# Mutations in a minibinder against bacterial gluconokinase

The starting design is a 66-residue, four-helix minibinder modelled against bacterial gluconokinase.

Target sequence: MKKPRVVIVMGVSGSGKSTIGELLAERNGGVFHDADDFHPPANIAKMASGHPLDDEDRAPWLARLREEVVDATPAGKFTVLACSALKKTYREILGTRTGDVALVYLHGTAETLTERLSNRIGHFMKPGMLESQLATLEEPAADEGLNVSIEGTVDEILSSIESALGLHFPSQPTNSPT

Starting design: QIDIGAYFEIQGDELVDALFKAVRAGKPEELEEEVRERAKRRGLSKEIEELYVILMLFLFEELMKQ

Predicted complex (target, then binder):
Amino acid sequence: MKKPRVVIVMGVSGSGKSTIGELLAERNGGVFHDADDFHPPANIAKMASGHPLDDEDRAPWLARLREEVVDATPAGKFTVLACSALKKTYREILGTRTGDVALVYLHGTAETLTERLSNRIGHFMKPGMLESQLATLEEPAADEGLNVSIEGTVDEILSSIESALGLHFPSQPTNSPT
Amino acid sequence: QIDIGAYFEIQGDELVDALFKAVRAGKPEELEEEVRERAKRRGLSKEIEELYVILMLFLFEELMKQ
Repeated sequence: MKKPRVVIVMGVSGSGKSTIGELLAERNGGVFHDADDFHPPANIAKMASGHPLDDEDRAPWLARLREEVVDATPAGKFTVLACSALKKTYREILGTRTGDVALVYLHGTAETLTERLSNRIGHFMKPGMLESQLATLEEPAADEGLNVSIEGTVDEILSSIESALGLHFPSQPTNSPT
Repeated sequence: QIDIGAYFEIQGDELVDALFKAVRAGKPEELEEEVRERAKRRGLSKEIEELYVILMLFLFEELMKQ
């Protein structure tokens, strides 16, 4: 399999997008970007005033990510972008249909995701907070992206992604075959 | 009521973690400090930093109400 130029790590809160994405980039000689860092000021201001974004607000943000992160990554370089990317139309704007942009979906059951969030947050987590994201989520089809279970250790998850996408840091001969 | 879940669709894990840590401790000043540190580390403009502080403190207040 040919190494992708860009990997988009998607999933809901608690799936580990940023942790997995940062480590994936580091282990494979790439650059990590978080989609949250690319909002135009108007989007953040709208959210700060108590109004969630709609798709009209998201369009310039997604276009900026496509242009400044995805399309700006030159051939022979490697970028990992963490972005919730819950709808198929968002993923298409980001360029997942191009042959060298891979989509990784960090998949967890509602039970697993709730358990992870509850363990980090405790009893402050309201039952409905994850439900909105899960209701919005359009799970990638098998031909759209790689479905990766979040069950297991971070190293197991990273190794699964690297194996499936043909990613690896050039190995050096060692005394250990593992 | 604010749909906090819709905000989490666009918040990275780091900001979400900082928010709930601050809510659990009841210490919004720790949230502000972490948000500013992140903005500087990520090279965000001062305008974006201030807007994120406002947003994250707004979400803190909404969570404390619930």

The binder's helix 4 lies along a mostly nonpolar strip formed by target Pro41, Ile44, Ala45, Met47 and Ala48. Two arginines on helix 3 pair with target Asp34 and Asp37. Helix 2 covers target Ile121 and Phe124, while helix 1 reaches target Pro52, Arg58 and Met129.

All structures and outcomes here are computed, and none has been checked by experiment. Each variant mutates the incumbent, the best binder so far, and is compared with it.

## 1. Glycine 12 to alanine

Changing glycine 12 to alanine is computed to be strongly unfavorable. Gly12 sits in a binder loop, grazing target Ser18, Asp34 and Asp36, and the variant has no reliable binding pose. The loop may be sensitive to substitution, but these faint contacts do not explain so large a loss.

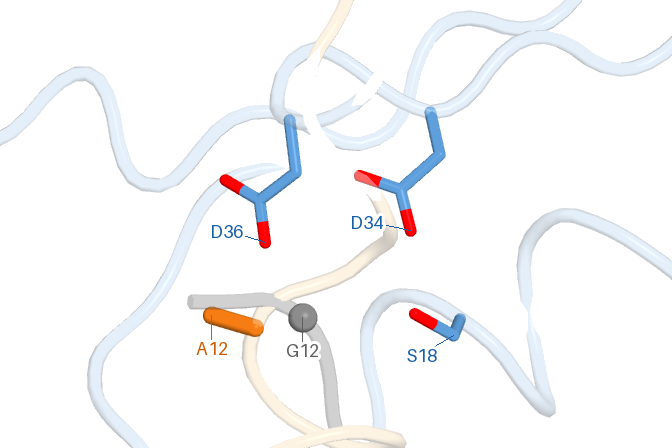
Glycine 12 to alanine, overlaid on the incumbent's pose, with the old residue gray, the new one orange and target Ser18, Asp34 and Asp36 blue. The close-ups each come from a single predicted structure, whose polar contacts are dashed; the description keeps to bonds found in a majority of the models.

## 2. Glutamate 9 to asparagine, arginine 42 to valine

Predicted affinity is far lower with glutamate 9 changed to asparagine and arginine 42 to valine. Binder Glu9 forms a salt bridge with target Arg58, and binder Arg42 with target Glu22, Asp34 and Asp37. Neutral replacements cannot supply these charge pairs, which may be why the variant cannot be placed reliably.

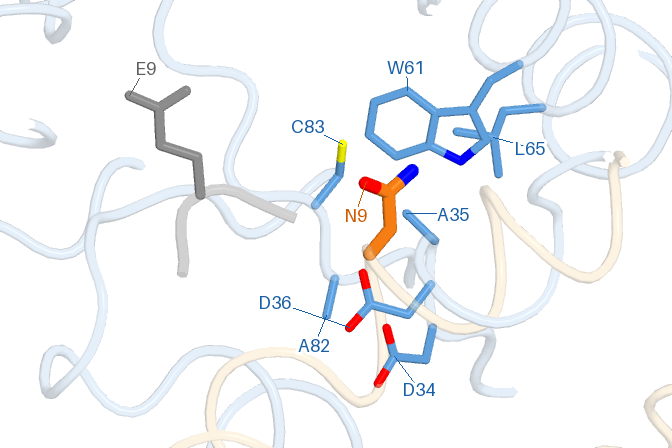
Glutamate 9 to asparagine, overlaid on the incumbent's pose, with target Asp34, Asp36 and Trp61.

## 3. Aspartate 3 to threonine, tyrosine 7 to lysine

Together, aspartate 3 to threonine and tyrosine 7 to lysine are expected to reduce affinity sharply. Binder Asp3 hydrogen-bonds to target Ser132, while binder Tyr7 rests on target Met47 and Pro52 and bonds to the His51 backbone. No convincing complex emerges without them. Losing the ring is a plausible cause, though neither mutation is isolated.

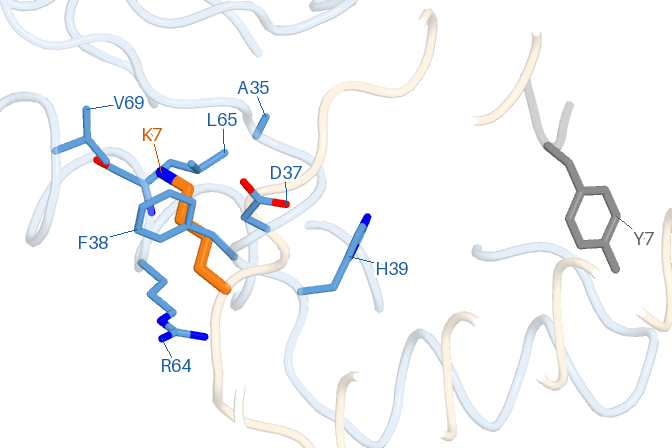
Tyrosine 7 to lysine, overlaid on the incumbent's pose, with target Asp37, Phe38 and His39.

## 4. Arginine 24 to glutamine, leucine 51 to isoleucine

Combining arginine 24 to glutamine with leucine 51 to isoleucine comes out behind in the prediction. Binder Gln24 loses the arginine's packing against target Phe124, whereas binder Ile51 keeps the leucine's partners, target Pro41, Ile44 and Ala45. This points tentatively to position 24, although isoleucine also suits helices less well.

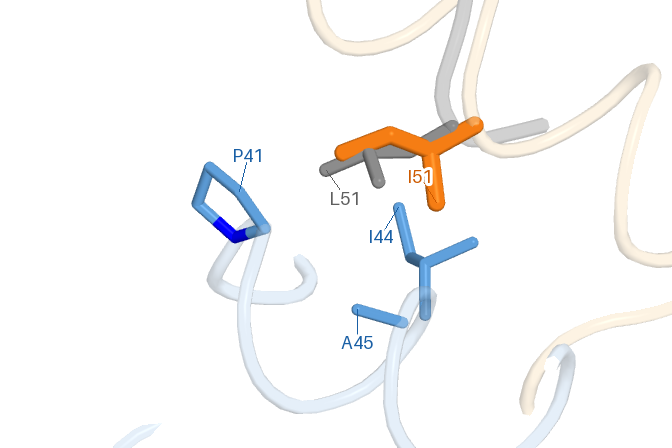
Leucine 51 to isoleucine, with target Pro41, Ile44 and Ala45.

## 5. Aspartate 13 to leucine, glutamate 47 to aspartate

The predicted effect of aspartate 13 to leucine with glutamate 47 to aspartate is negative. Binder residue 13 trades contact with target Ser18 for Gly16, and the shorter binder Asp47 no longer reaches target Pro41. Either lost contact could matter.

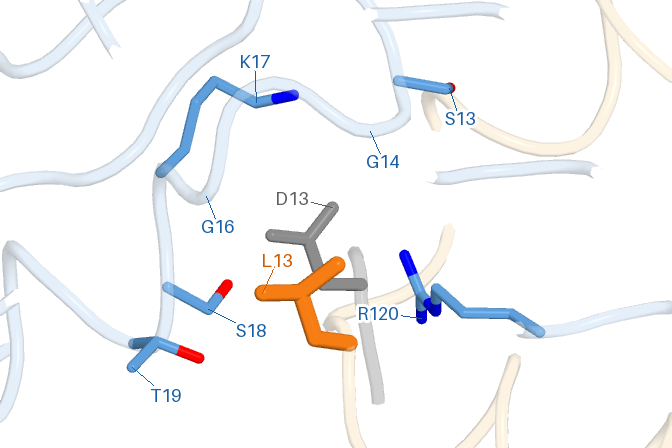
Aspartate 13 to leucine, with target Gly16, Lys17, Ser18 and Arg120.

## 6. Arginine 42 to glutamate, leucine 55 to valine

Arginine 42 to glutamate plus leucine 55 to valine comes out far behind in the prediction, with no dependable pose. Binder Glu42 would probably be repelled by the target acids that arginine pairs with. Valine may also be too short to replace leucine against target Ile44, Met47 and Ala48.

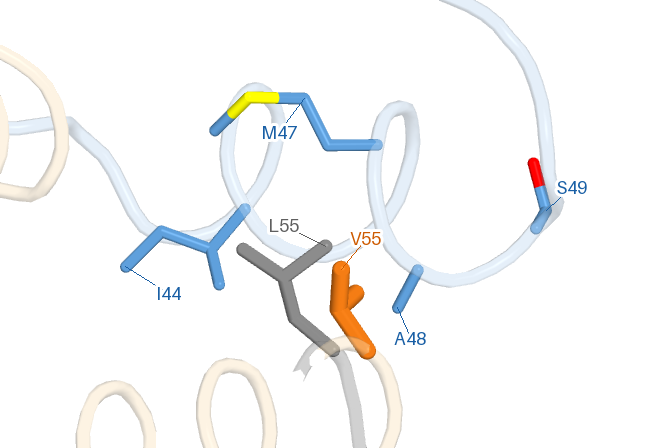
Leucine 55 to valine, overlaid on the incumbent's pose, with target Ile44, Met47 and Ala48.

## 7. Alanine 6 to asparagine, leucine 51 to asparagine

Changing both alanine 6 and leucine 51 to asparagine is computed to be unfavorable. Binder Asn6 turns glancing contacts into packing with target Pro52 and hydrogen bonds to Ser132. Binder Asn51 bonds to the backbone of target Pro41 instead of packing against it, and binder Ile48 loses target Ile44. The added bonds may not repay the lost nonpolar contact.

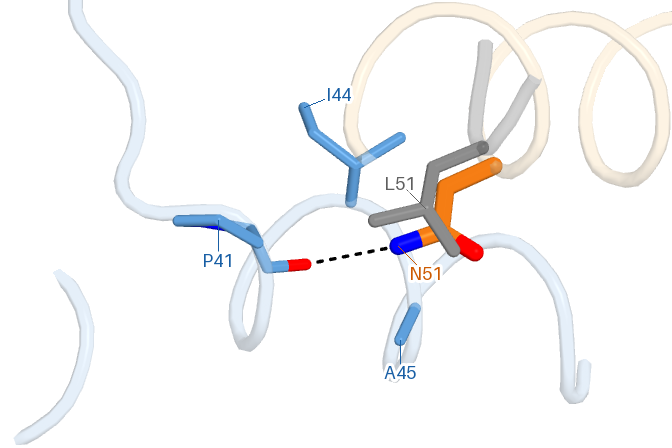
Leucine 51 to asparagine, with target Pro41, Ile44 and Ala45.

## 8. Leucine 55 to aspartate

Leucine 55 to aspartate is expected to reduce affinity greatly. The new side chain still touches target Met47 and Ala48 but loses Ile44. A carboxylate is costly to remove from water, and this nonpolar patch probably offers little in return.

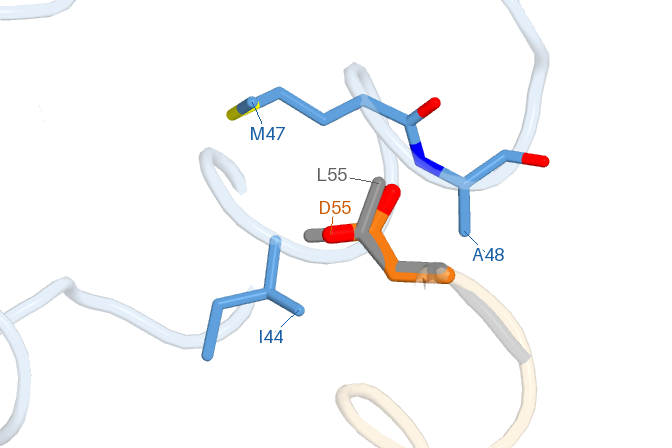
Leucine 55 to aspartate, with target Ile44, Met47 and Ala48.

## 9. Tyrosine 52 to phenylalanine

For tyrosine 52 to phenylalanine, the predicted effect is strongly negative. Binder Tyr52 leans on target Ile44 and hydrogen-bonds to the backbone of target Asp36. Removing only its hydroxyl leaves no credible pose, suggesting that this bond helps anchor helix 4.

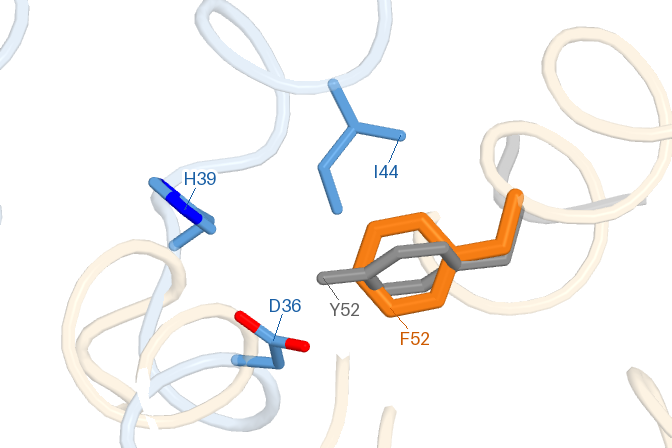
Tyrosine 52 to phenylalanine, overlaid on the incumbent's pose, with target Asp36, His39 and Ile44.

## 10. Arginine 42 to methionine

Predicted affinity is much lower after changing arginine 42 to methionine. Methionine is long and flexible but cannot form the salt bridges to target Glu22, Asp34 and Asp37, and the binder's placement becomes uncertain. A need for positive charge here would also fit the valine and glutamate variants.

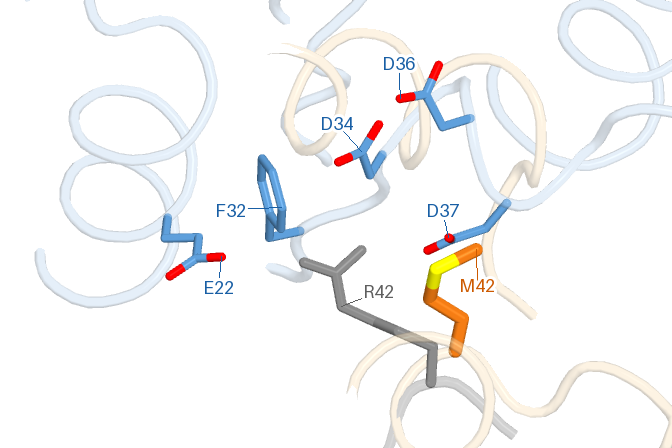
Arginine 42 to methionine, overlaid on the incumbent's pose, with target Glu22, Asp34 and Asp37.

## 11. Valine 23 to alanine, tyrosine 52 to alanine

Mutating valine 23 and tyrosine 52 to alanine is computed to be highly unfavorable, and yields no trustworthy complex. The first mutation trims a side chain touching target Phe124, and the second removes one engaging target Asp36 and Ile44. Given variant 9, the tyrosine's loss could be enough.

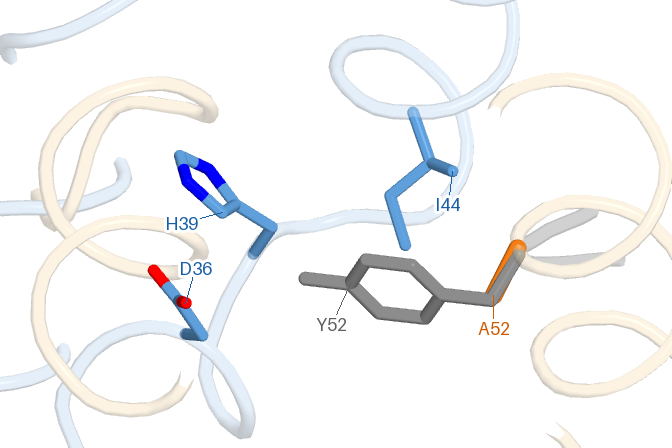
Tyrosine 52 to alanine, overlaid on the incumbent's pose, with target Asp36, His39 and Ile44.

## 12. Isoleucine 4 to phenylalanine

Isoleucine 4 to phenylalanine is expected to enhance affinity, and this variant becomes the incumbent. Isoleucine makes no consistent target contact, whereas the ring reaches target Met129. The backbone of binder Gly5 and Ala6 also gains hydrogen bonds to target Met129, Ser132 and Gln133, so the ring may help seat helix 1.

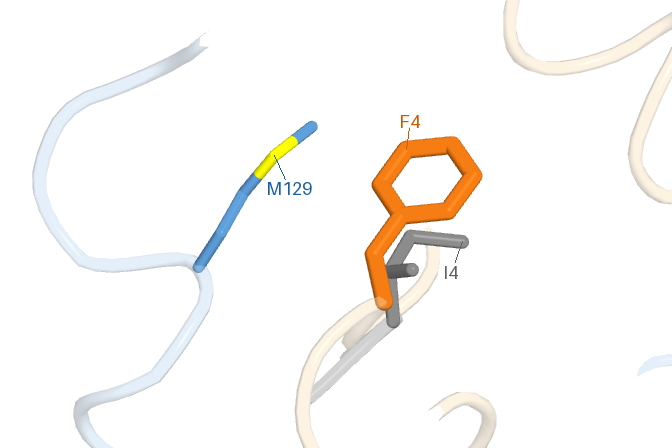
Isoleucine 4 to phenylalanine, with target Met129.

## 13. Glycine 12 to serine, isoleucine 54 to lysine

Glycine 12 to serine with isoleucine 54 to lysine comes out ahead in the prediction, and both carry forward. Binder residue 12 keeps its backbone bond to target Asp36, and residue 54 still touches target Ala48. Elsewhere, binder Tyr7 gains target Gly50 and binder Phe20 trades target Phe124 for Arg120. These contacts identify no clear cause, but position 12 evidently tolerates a side chain in this background.

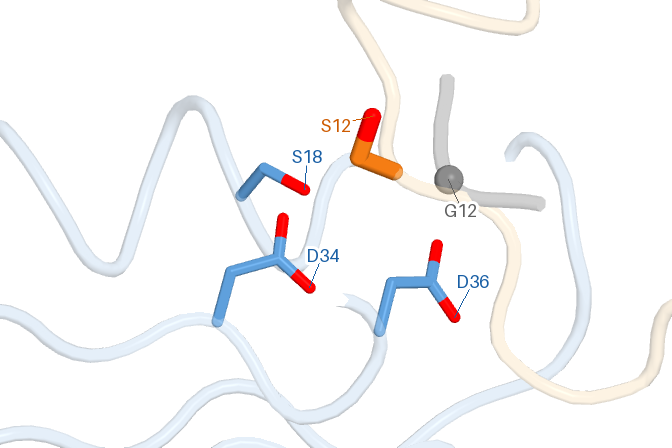
Glycine 12 to serine, with target Ser18, Asp34 and Asp36.

## 14. Phenylalanine 58 to threonine

Phenylalanine 58 to threonine has a negative predicted effect. The ring lies against target Gly50, whereas threonine only brushes target Ala48. The binder shifts, and its Tyr7 loses target Gly50 and Pro52, suggesting that the ring steadies this edge of the interface.

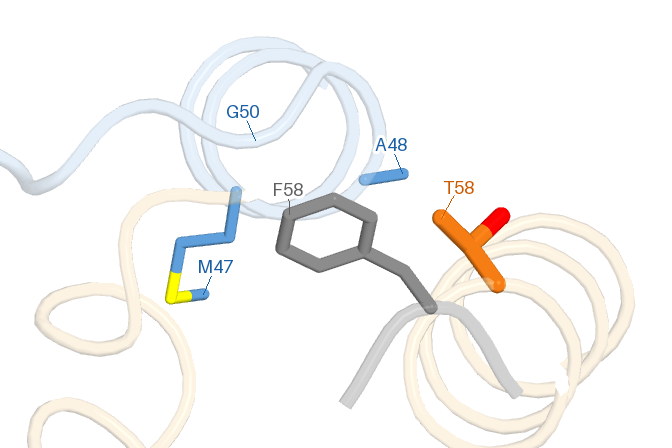
Phenylalanine 58 to threonine, with target Met47, Ala48 and Gly50.

## 15. Serine 12 to arginine

With serine 12 changed to arginine, predicted affinity is lower. Arginine keeps the backbone bond to target Asp36 and adds salt bridges to target Glu22 and Asp34. However, binder Tyr7 and Phe20 lose packing with target Gly50 and Arg120, respectively. Accommodating its bulk may cost more than the charge pairs return.

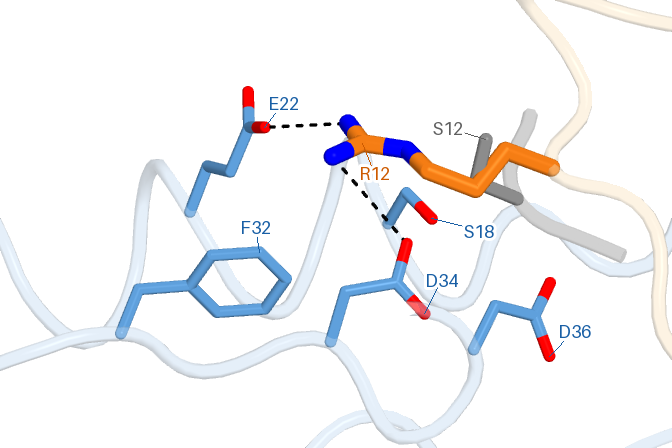
Serine 12 to arginine, with target Glu22, Asp34 and Asp36.

## 16. Valine 23 to isoleucine, arginine 38 to histidine

The pairing of valine 23 to isoleucine and arginine 38 to histidine is expected to reduce affinity. Binder residue 23 keeps target Phe124 but loses Ile121. Histidine, shorter and mostly neutral, gives up the arginine's salt bridges to target Asp34 and Asp37. That seems the likelier cause, though the mutations are not separated.

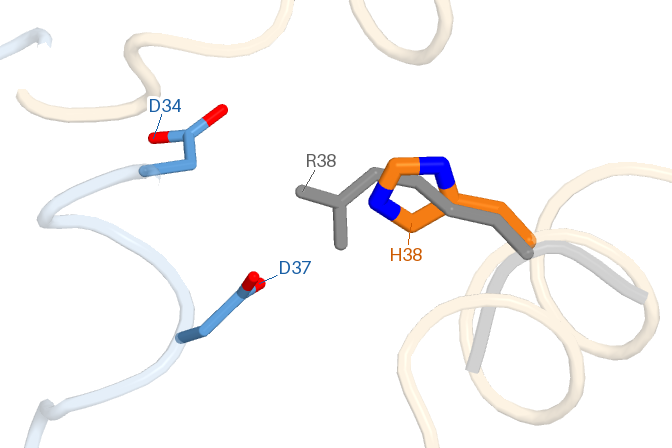
Arginine 38 to histidine, with target Asp34 and Asp37.

## 17. Leucine 51 to phenylalanine, leucine 55 to methionine

Leucine 51 to phenylalanine with leucine 55 to methionine is computed to be very unfavorable. Binder residue 51 loses target Pro41, and residue 55 loses target Ile44. Both replacements are nonpolar, so this strip appears to select for shape too.

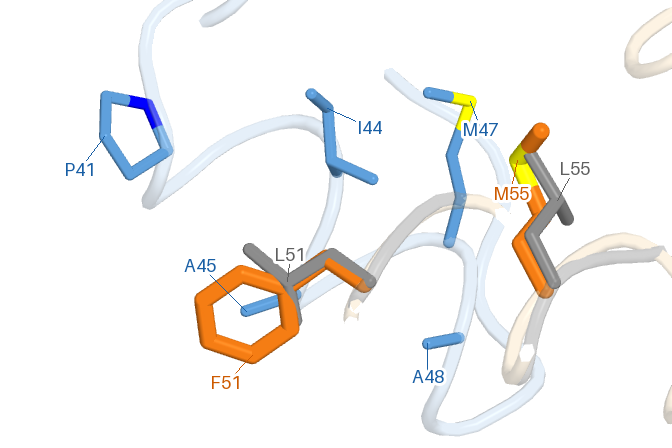
Leucine 51 to phenylalanine and leucine 55 to methionine, with target Pro41, Ile44, Ala45, Met47 and Ala48.

## 18. Isoleucine 10 to aspartate, tyrosine 52 to lysine

Predicted affinity is higher with isoleucine 10 changed to aspartate and tyrosine 52 to lysine, and both are kept. The isoleucine touches target His39 and Trp61. Aspartate hydrogen-bonds to target His39 and forms a salt bridge with target Arg58, which may offset the like charge of nearby target Asp36. Binder Lys52 preserves the tyrosine's bond to the target Asp36 backbone and its contact with Ile44. Neither mutation can be credited alone.

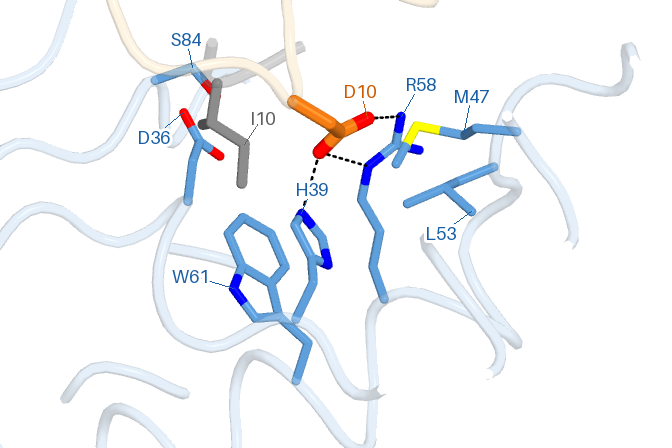
Isoleucine 10 to aspartate, with target Asp36, His39, Arg58 and Trp61.

## What the target favors

Variant 18 is the best design overall, far ahead of the start in the prediction. It carries Phe4, Asp10, Ser12, Lys52 and Lys54.

Final design: QIDFGAYFEDQSDELVDALFKAVRAGKPEELEEEVRERAKRRGLSKEIEELKVKLMLFLFEELMKQ

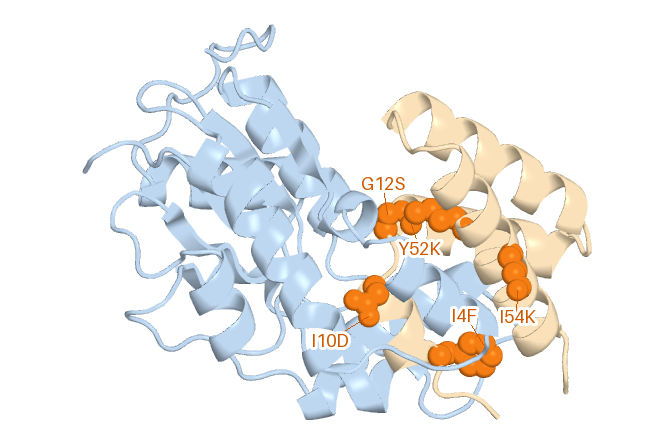
The final complex, with the target pale blue, the binder pale orange and side chains that differ from the start as orange spheres.

The predictions favor arginines at binder positions 38 and 42, facing the acidic patch around target Asp37. At binder position 52, they favor a long hydrogen-bond donor, tyrosine or lysine, that reaches the target Asp36 backbone while covering Ile44. The lysine is supported together with binder Asp10, just as Ser12 is with Lys54.

On the nonpolar surfaces, they favor leucine at 55 and, on evidence from paired mutations only, at 51. Aromatic rings suit binder position 4 against target Met129, position 58 against target Gly50, and probably position 7 against target Met47 and Pro52.

The predictions argue against removing the positive charge at 42 or the donor at 52, placing an acid at 55, reshaping the two leucines, shrinking the side chain at 58, or putting alanine or arginine at 12.